Researcher: The target is an HD domain-containing protein from Vagococcus: MDKIDVYEAVQQFVVMQLEDDATGHGLDHIKRMVALAQHLASFETTAVVNMTRVELGAWLHETFDSKLVRDVDERERQLRALLNAHHMPESEQVALLTLIKTVSYQRTLSHPSVLEDSIEAKIVRDADFLDALGAIGIARAFYYGGAKGDQIYHPDVLPREVLTADNYRLSNTVVNHFYEKLFLLPDLMSTTQGKKIAHERVAVMKEFLNSFYKEWHFALEDK

The starting minibinder is: HKRRAARELRRYMDSLERFFDAWLRRLARSGGDGSPEAIRVVRRAQRISHSPFQSLLEEIQRQ

Predicted structure:
Amino acid sequence: MDKIDVYEAVQQFVVMQLEDDATGHGLDHIKRMVALAQHLASFETTAVVNMTRVELGAWLHETFDSKLVRDVDERERQLRALLNAHHMPESEQVALLTLIKTVSYQRTLSHPSVLEDSIEAKIVRDADFLDALGAIGIARAFYYGGAKGDQIYHPDVLPREVLTADNYRLSNTVVNHFYEKLFLLPDLMSTTQGKKIAHERVAVMKEFLNSFYKEWHFALEDK
Amino acid sequence: HKRRAARELRRYMDSLERFFDAWLRRLARSGGDGSPEAIRVVRRAQRISHSPFQSLLEEIQRQ
Repeated sequence: MDKIDVYEAVQQFVVMQLEDDATGHGLDHIKRMVALAQHLASFETTAVVNMTRVELGAWLHETFDSKLVRDVDERERQLRALLNAHHMPESEQVALLTLIKTVSYQRTLSHPSVLEDSIEAKIVRDADFLDALGAIGIARAFYYGGAKGDQIYHPDVLPREVLTADNYRLSNTVVNHFYEKLFLLPDLMSTTQGKKIAHERVAVMKEFLNSFYKEWHFALEDK
Repeated sequence: HKRRAARELRRYMDSLERFFDAWLRRLARSGGDGSPEAIRVVRRAQRISHSPFQSLLEEIQRQ
């Protein structure tokens, strides 16, 4: 297996799939994730990290997301064929696919426990979570919220614990999303460096919200 | 009006506290869903959620 050839082939595979995405911003997210994953891996002094698997995993982390992909089984067949054409050993293919599936599917639900994961899966997951936080995370939250028809903020639209007939007719707000999901992420980090960066990025978000509330409720700032 | 803005912000702040309290109570009552890890994660998110309002609360009280 030529690691450079496999890496380039996976990049092309992912880029072609993102060209079907009308937004085009998915590539930037992946590139930030790869850089974050490389950084997180550099702080792992007690474990041997397979960097090829980490970087490939970051590129492929959304490949099997059923919310994003119309035919996950076909996508998996295409990926396996590509990996075989570049002579990736079967054991490496299994490890990579396991990582992707673990990162993509089971840990997005509302139970905040960590699955038993390889160090590579922990690094990729932390990198993905970190890109939802900080200044970039703020920008992404409002961008996606706008695309979904969510309101920016409404003090009478409460965070949703359970959808009811009454609250279903109201769209959610992007500010509620900070509390419903984003502020959970620092304590869902699996790496020490990931947790440190998450807290730094959340500090930015807390300052943003403080200023946001002052501007939205401008009467509180009148002199 | 400043008083109306203060009431709206306080209502939202109170709703956030109730949201986290309700979540924590459900986790504590349910054996399978209320793992110690889940409770810790939610409790820490609750603490994070306090600080955006702190300087605003002081300003409201100074009126």

All structures and binding effects here are predicted, not measured.

What happens with leucine in place of Phe20 and proline in place of Glu37? Phe20 rests on the target's Tyr179, and Glu37 grazes its Val114.

Modeller: The design scores far below the start, with no reliable placement on the target. Losing an aromatic contact or straining the second helix with proline could be responsible.

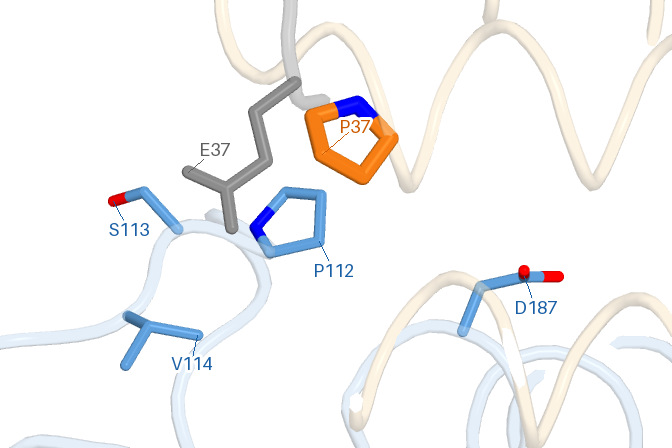
Proline in place of Glu37, overlaid on the earlier pose near target Val114 and Asp187, with the old side chain gray, the new orange and target residues blue. In every panel, a dashed line is a polar contact in that particular model; the text counts only contacts that most of the models share.

Researcher: What about lysine in place of Arg11, tryptophan in place of Tyr12, methionine in place of Leu16 and tyrosine in place of Phe19? On the target, Arg11 pairs with Asp156, Tyr12 nestles among Tyr153, Pro155, Val175, Tyr179 and Tyr213, and Leu16 and Phe19 share Pro159.

Modeller: These are predicted to destabilize the complex greatly. No dependable pose emerges, so no edit can be singled out.

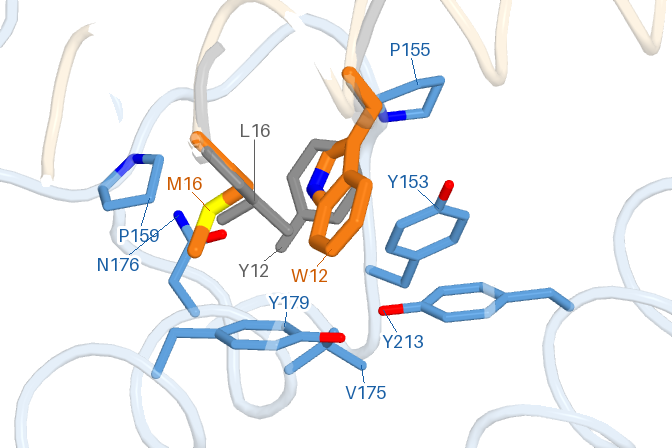
Tryptophan in place of Tyr12 and methionine in place of Leu16, overlaid on the earlier pose near target Pro159 and Tyr179.

Researcher: Suppose we put phenylalanine in place of Lys2, serine in place of Tyr12, phenylalanine in place of Ala45 and arginine in place of Glu59. Besides Tyr12's contacts, Lys2 meets target Ala219, Ala45 faces Phe183 and Leu184, and Glu59 brushes Leu220.

Modeller: This scores far below the start, and its position is uncertain. A ring may not fit where Ala45 sits.

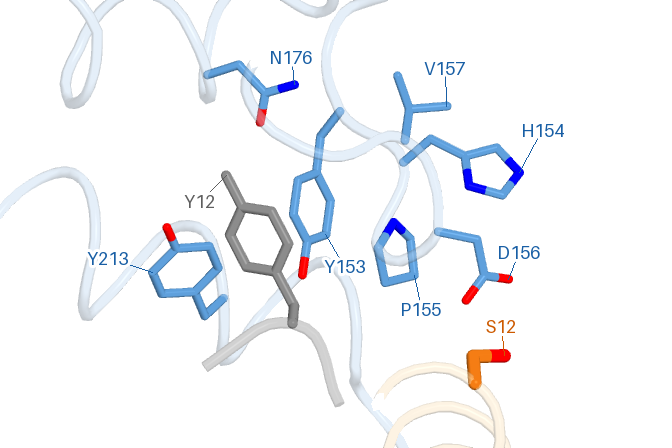
Serine in place of Tyr12, overlaid on the earlier pose near target Tyr153 and Asn176.

Researcher: And methionine in place of Ala38, with isoleucine in place of Pro52? Ala38 touches target Pro112, while Pro52 lies against Lys206, Leu209 and Tyr213.

Modeller: The pair is computed to be highly favorable and becomes the best design so far. Ile52 keeps those contacts and adds the target's Tyr179 and Phe183, whereas Met38 makes only glancing contact. Isoleucine plausibly fills a hydrophobic patch and regularizes the helix, though neither edit appears alone.

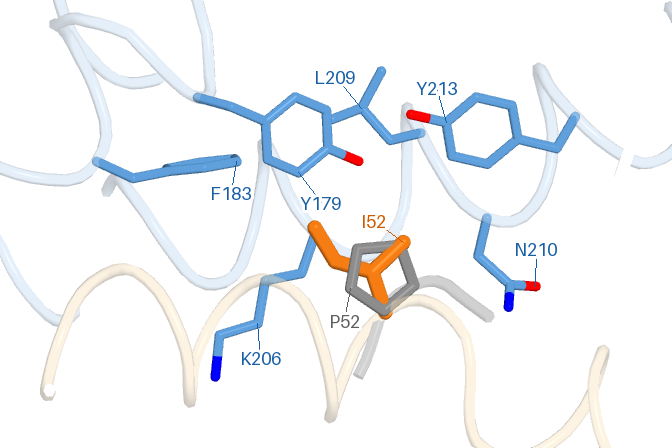
Isoleucine in place of Pro52, beside target Tyr179, Phe183 and Leu209.

Researcher: Building on that, what of leucine in place of Phe19 and tyrosine in place of Arg40? Phe19 covers target Pro159, Arg160 and Glu180; Arg40 has no lasting partner.

Modeller: A large destabilization is predicted, without a trustworthy pose. That target surface may prefer a flat ring, but Tyr40 could also contribute.

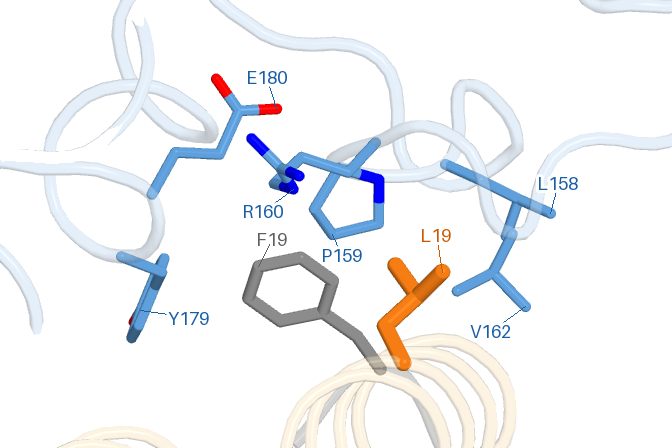
Leucine in place of Phe19, overlaid on the earlier pose near target Pro159 and Glu180.

Researcher: Take asparagine in place of Lys2, methionine in place of Ala22, histidine in place of Trp23 and tyrosine in place of Val41. Ala22 is free. On the target, Lys2 meets Glu221, Trp23 meets His111 and Leu184, and Val41 meets Leu184, Asp187 and Leu188.

Modeller: That falls far below the best design so far. Binder positions 23, 41 and 45 all lose their packing against target Leu184, perhaps because bulky Tyr41 props the helix away.

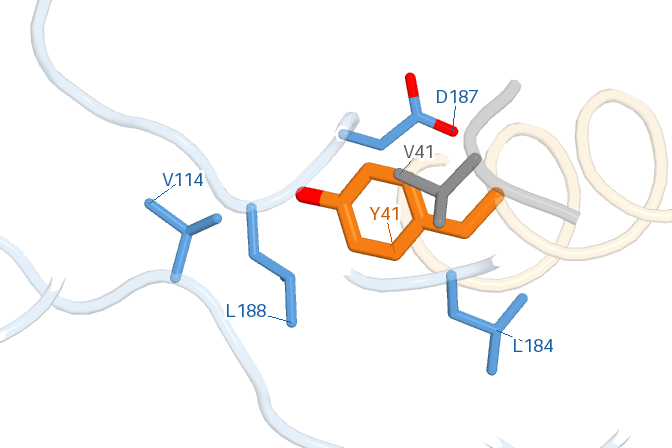
Tyrosine in place of Val41, beside target Leu184, Asp187 and Leu188.

Researcher: How about valine in place of Leu9, valine in place of Tyr12, glutamine in place of Glu37 and serine in place of Arg44? Leu9 touches target Tyr213, His217 and Phe218, Tyr12 hydrogen-bonds to Asn176, Glu37 is free, and Arg44 pairs with Asp187.

Modeller: The design scores about level and is not kept. Val9 retains only target His217, Val12 only Pro155, and Ser44 hydrogen-bonds to Asp187. The contacts don't explain why so much lost packing costs so little.

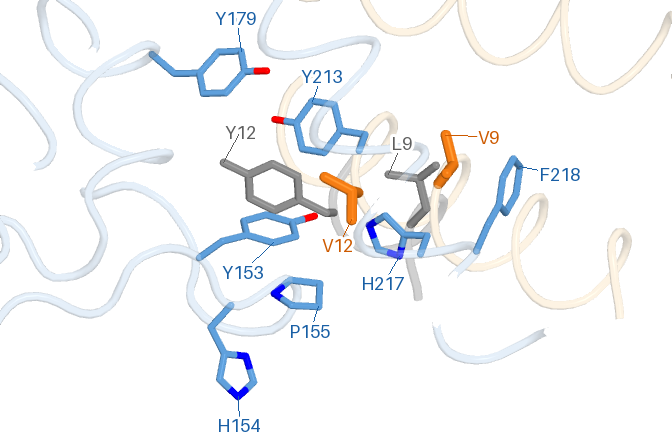
Valine in place of both Tyr12 and Leu9, near target Pro155 and His217.

Researcher: Consider methionine in place of Ala5, tyrosine in place of Arg26, lysine in place of Arg40 and isoleucine in place of Val41. Ala5 sits against target His217 and Phe218, Arg26 skims Val162, Arg40 is free, and Val41 adjoins Leu184.

Modeller: The set is computed to be very unfavorable, leaving no credible pose. Crowding at binder position 5 or 41 is possible.

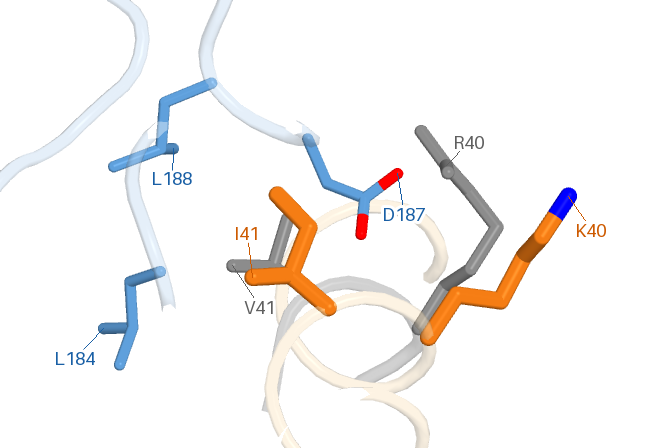
Isoleucine in place of Val41 and lysine in place of Arg40, overlaid on the earlier pose near target Leu184 and Asp187.

Researcher: What about alanine in place of Arg4, which has no steady partner, and alanine in place of Val41, next to the target's Leu184, Asp187 and Leu188?

Modeller: Predicted stability is essentially unchanged, so neither carries forward. Ala41 still reaches both target leucines, suggesting that a methyl group suffices.

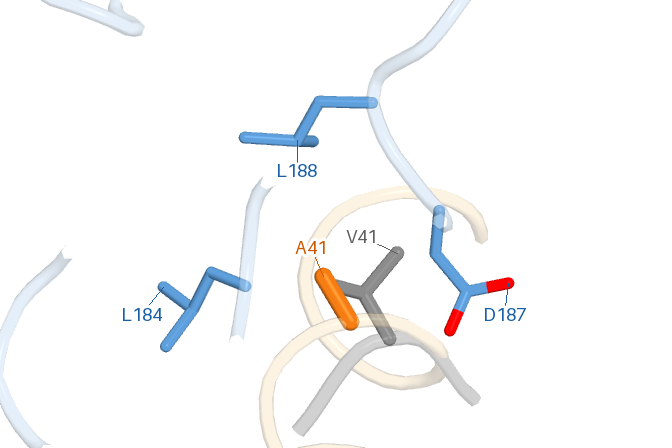
Alanine in place of Val41, beside target Leu184 and Leu188.

Researcher: Next come serine in place of His1, isoleucine in place of Leu9, tyrosine in place of Phe19 and glutamine in place of Ser55. His1 grazes target Lys223, Leu9 meets Tyr213, His217 and Phe218, Phe19 covers Pro159, and Ser55 hydrogen-bonds to Asn210.

Modeller: This roughly ties the best design so far, which stays. Tyr19 reaches target Glu161 and binder Glu59 takes over the bond to Asn210, possibly offsetting Ile9's reduced packing.

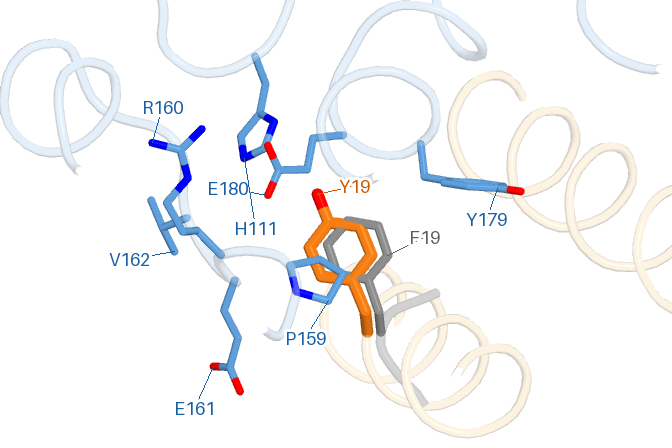
Tyrosine in place of Phe19, beside target Pro159, Glu161 and Glu180.

Researcher: And serine in place of His1, tyrosine in place of Phe19, arginine in place of Trp23 and serine in place of Arg44? Trp23 leans on target His111 and Leu184; the others have the contacts already described.

Modeller: Together they are predicted to stabilize the complex, and all four carry forward. Arg23 lies along target Glu161 and hydrogen-bonds to Glu180's backbone, Ser1's backbone bonds to Glu221, and Ser44 bonds to Asp187. The other three edits appeared in level designs, so Arg23's positive charge near acidic residues is a plausible, unproven explanation.

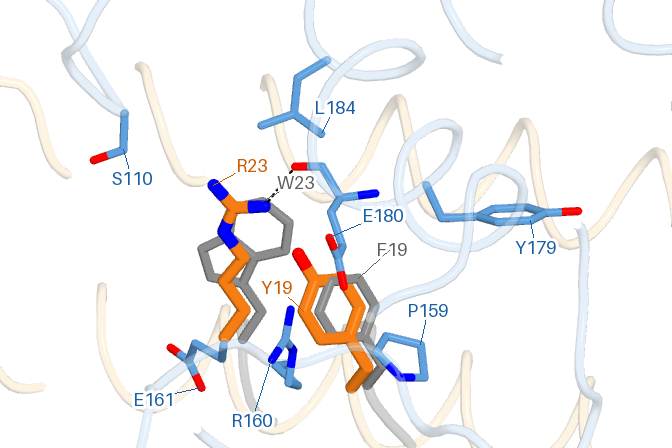
Tyrosine in place of Phe19 and arginine in place of Trp23, near target Glu161 and Glu180.

Researcher: What of phenylalanine in place of Ala5, histidine in place of Glu8, arginine in place of Ser51 and leucine in place of Phe53? On the target, Ala5 meets His217 and Phe218, Glu8 brushes Pro155 and His217, Ser51 hydrogen-bonds to Lys206, and Phe53 spans Tyr179 and Tyr213.

Modeller: It scores below the best design so far. Phe5 and His8 gain contacts, but Arg51 loses the hydrogen bond and Leu53 loses target Tyr179. Those losses may outweigh the gains.

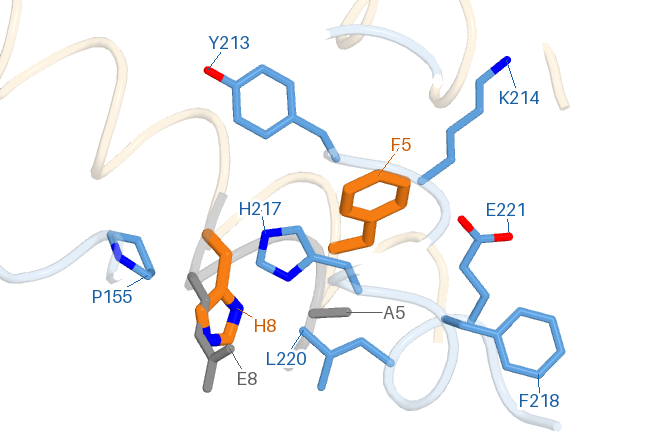
Phenylalanine in place of Ala5 and histidine in place of Glu8, near target His217 and Leu220.

Researcher: Now leucine in place of Ala6, asparagine in place of Ser15, leucine in place of Met38 and arginine in place of Ser44? Ala6 skims target Phe218, Ser15 skims Leu158 and Pro159, Met38 touches Ser110 and His111, and Ser44 bonds to Asp187.

Modeller: The computed effect is neutral, and nothing is kept. Asn15 bonds to target Pro155's backbone and Arg44 restores the salt bridge, while Leu38 makes little contact. Exposed polar bonds may gain little because water competes.

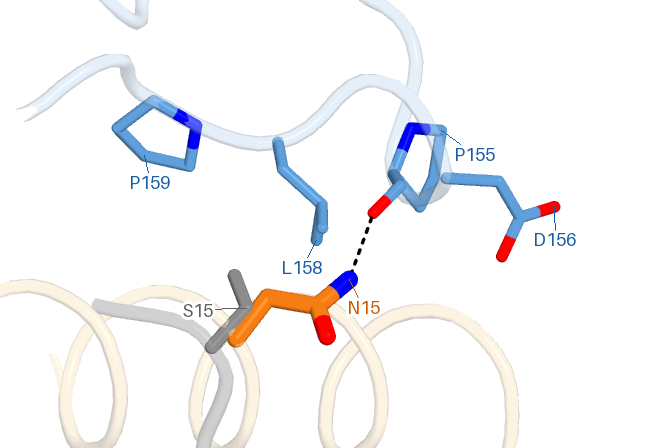
Asparagine in place of Ser15, beside target Pro155 and Leu158.

Researcher: Suppose isoleucine in place of Ala5, tryptophan in place of Tyr12, glycine in place of Ala22 and serine in place of Ala45. Ala5 meets target His217 and Phe218, Tyr12 bonds to Asn176, Ala22 brushes Glu161, and Ala45 faces Phe183 and Leu184.

Modeller: These are computed to be unfavorable. Trp12 bonds to target Tyr213 instead, Ile5 loses Phe218, Ser45 loses Leu184, and binder Arg11's salt bridge to Asp156 disappears. The larger side chains may shift the first helix, and glycine may loosen it.

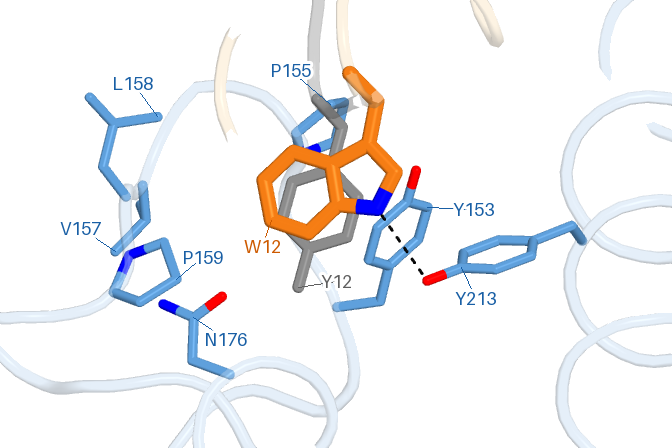
Tryptophan in place of Tyr12, beside target Pro159, Asn176 and Tyr213.

Researcher: What about leucine in place of Ala6, proline in place of Asp33, alanine in place of Val41 and glutamine in place of Ser55? Asp33 is a free loop residue. Ala6 grazes target Phe218, Val41 meets Leu184, Asp187 and Leu188, and Ser55 now just brushes Asn210.

Modeller: This scores above the best design so far and replaces it. Leu6 settles on target Phe218, and binder Met38 and Val42 gain hydrophobic contacts. Ala41 may let the helix sit closer, and Pro33 may stiffen the loop, but neither effect is isolated.

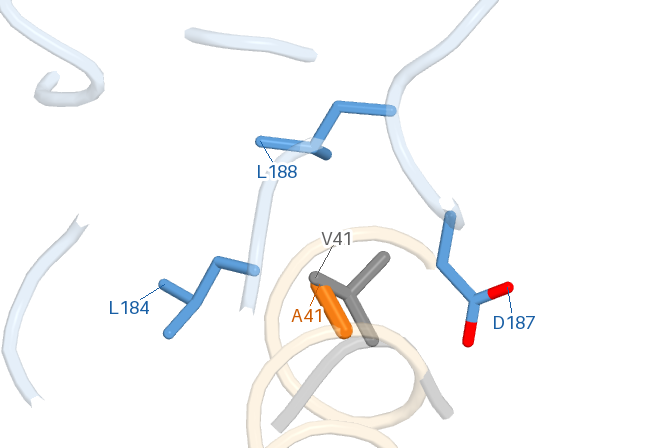
Alanine in place of Val41, near target Leu184, Asp187 and Leu188.

Researcher: Which design is best overall, and what does this target want?

Modeller: That last design, which scores far above the start: SKRRALRELRRYMDSLERYFDARLRRLARSGGPGSPEMIRAVRSAQRISHSIFQQLLEEIQRQ

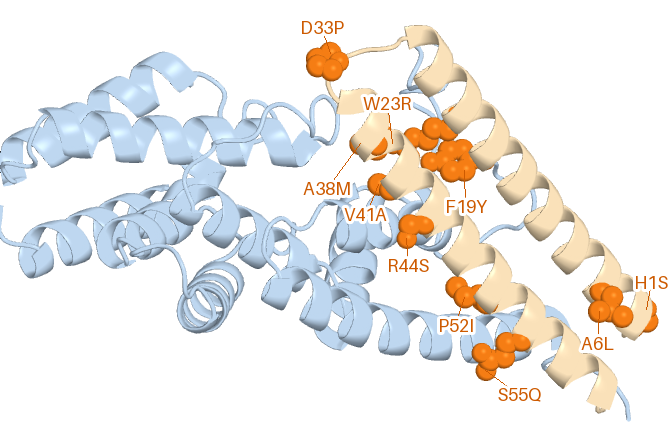
The final complex, with the target pale blue, the binder pale orange and side chains that differ from the start as orange spheres.

The predictions favor hydrophobic coverage of the target's Tyr179, Phe183, Leu209 and Tyr213, supplied by binder Leu16, Phe20, Ile48, Ile52 and Phe53. They favor a ring at binder position 19 over target Pro159, with Arg23 near Glu161 and Glu180, and Leu6 against Phe218. Binder Tyr12 makes many contacts, although one design tolerates valine there, and position 44 accepts serine or arginine opposite target Asp187.

They also favor small, nonpolar side chains at binder positions 5, 41 and 45. Avoid enlarging these beyond their starting size, or putting tryptophan at 12: every such design scores lower, though always with other edits present.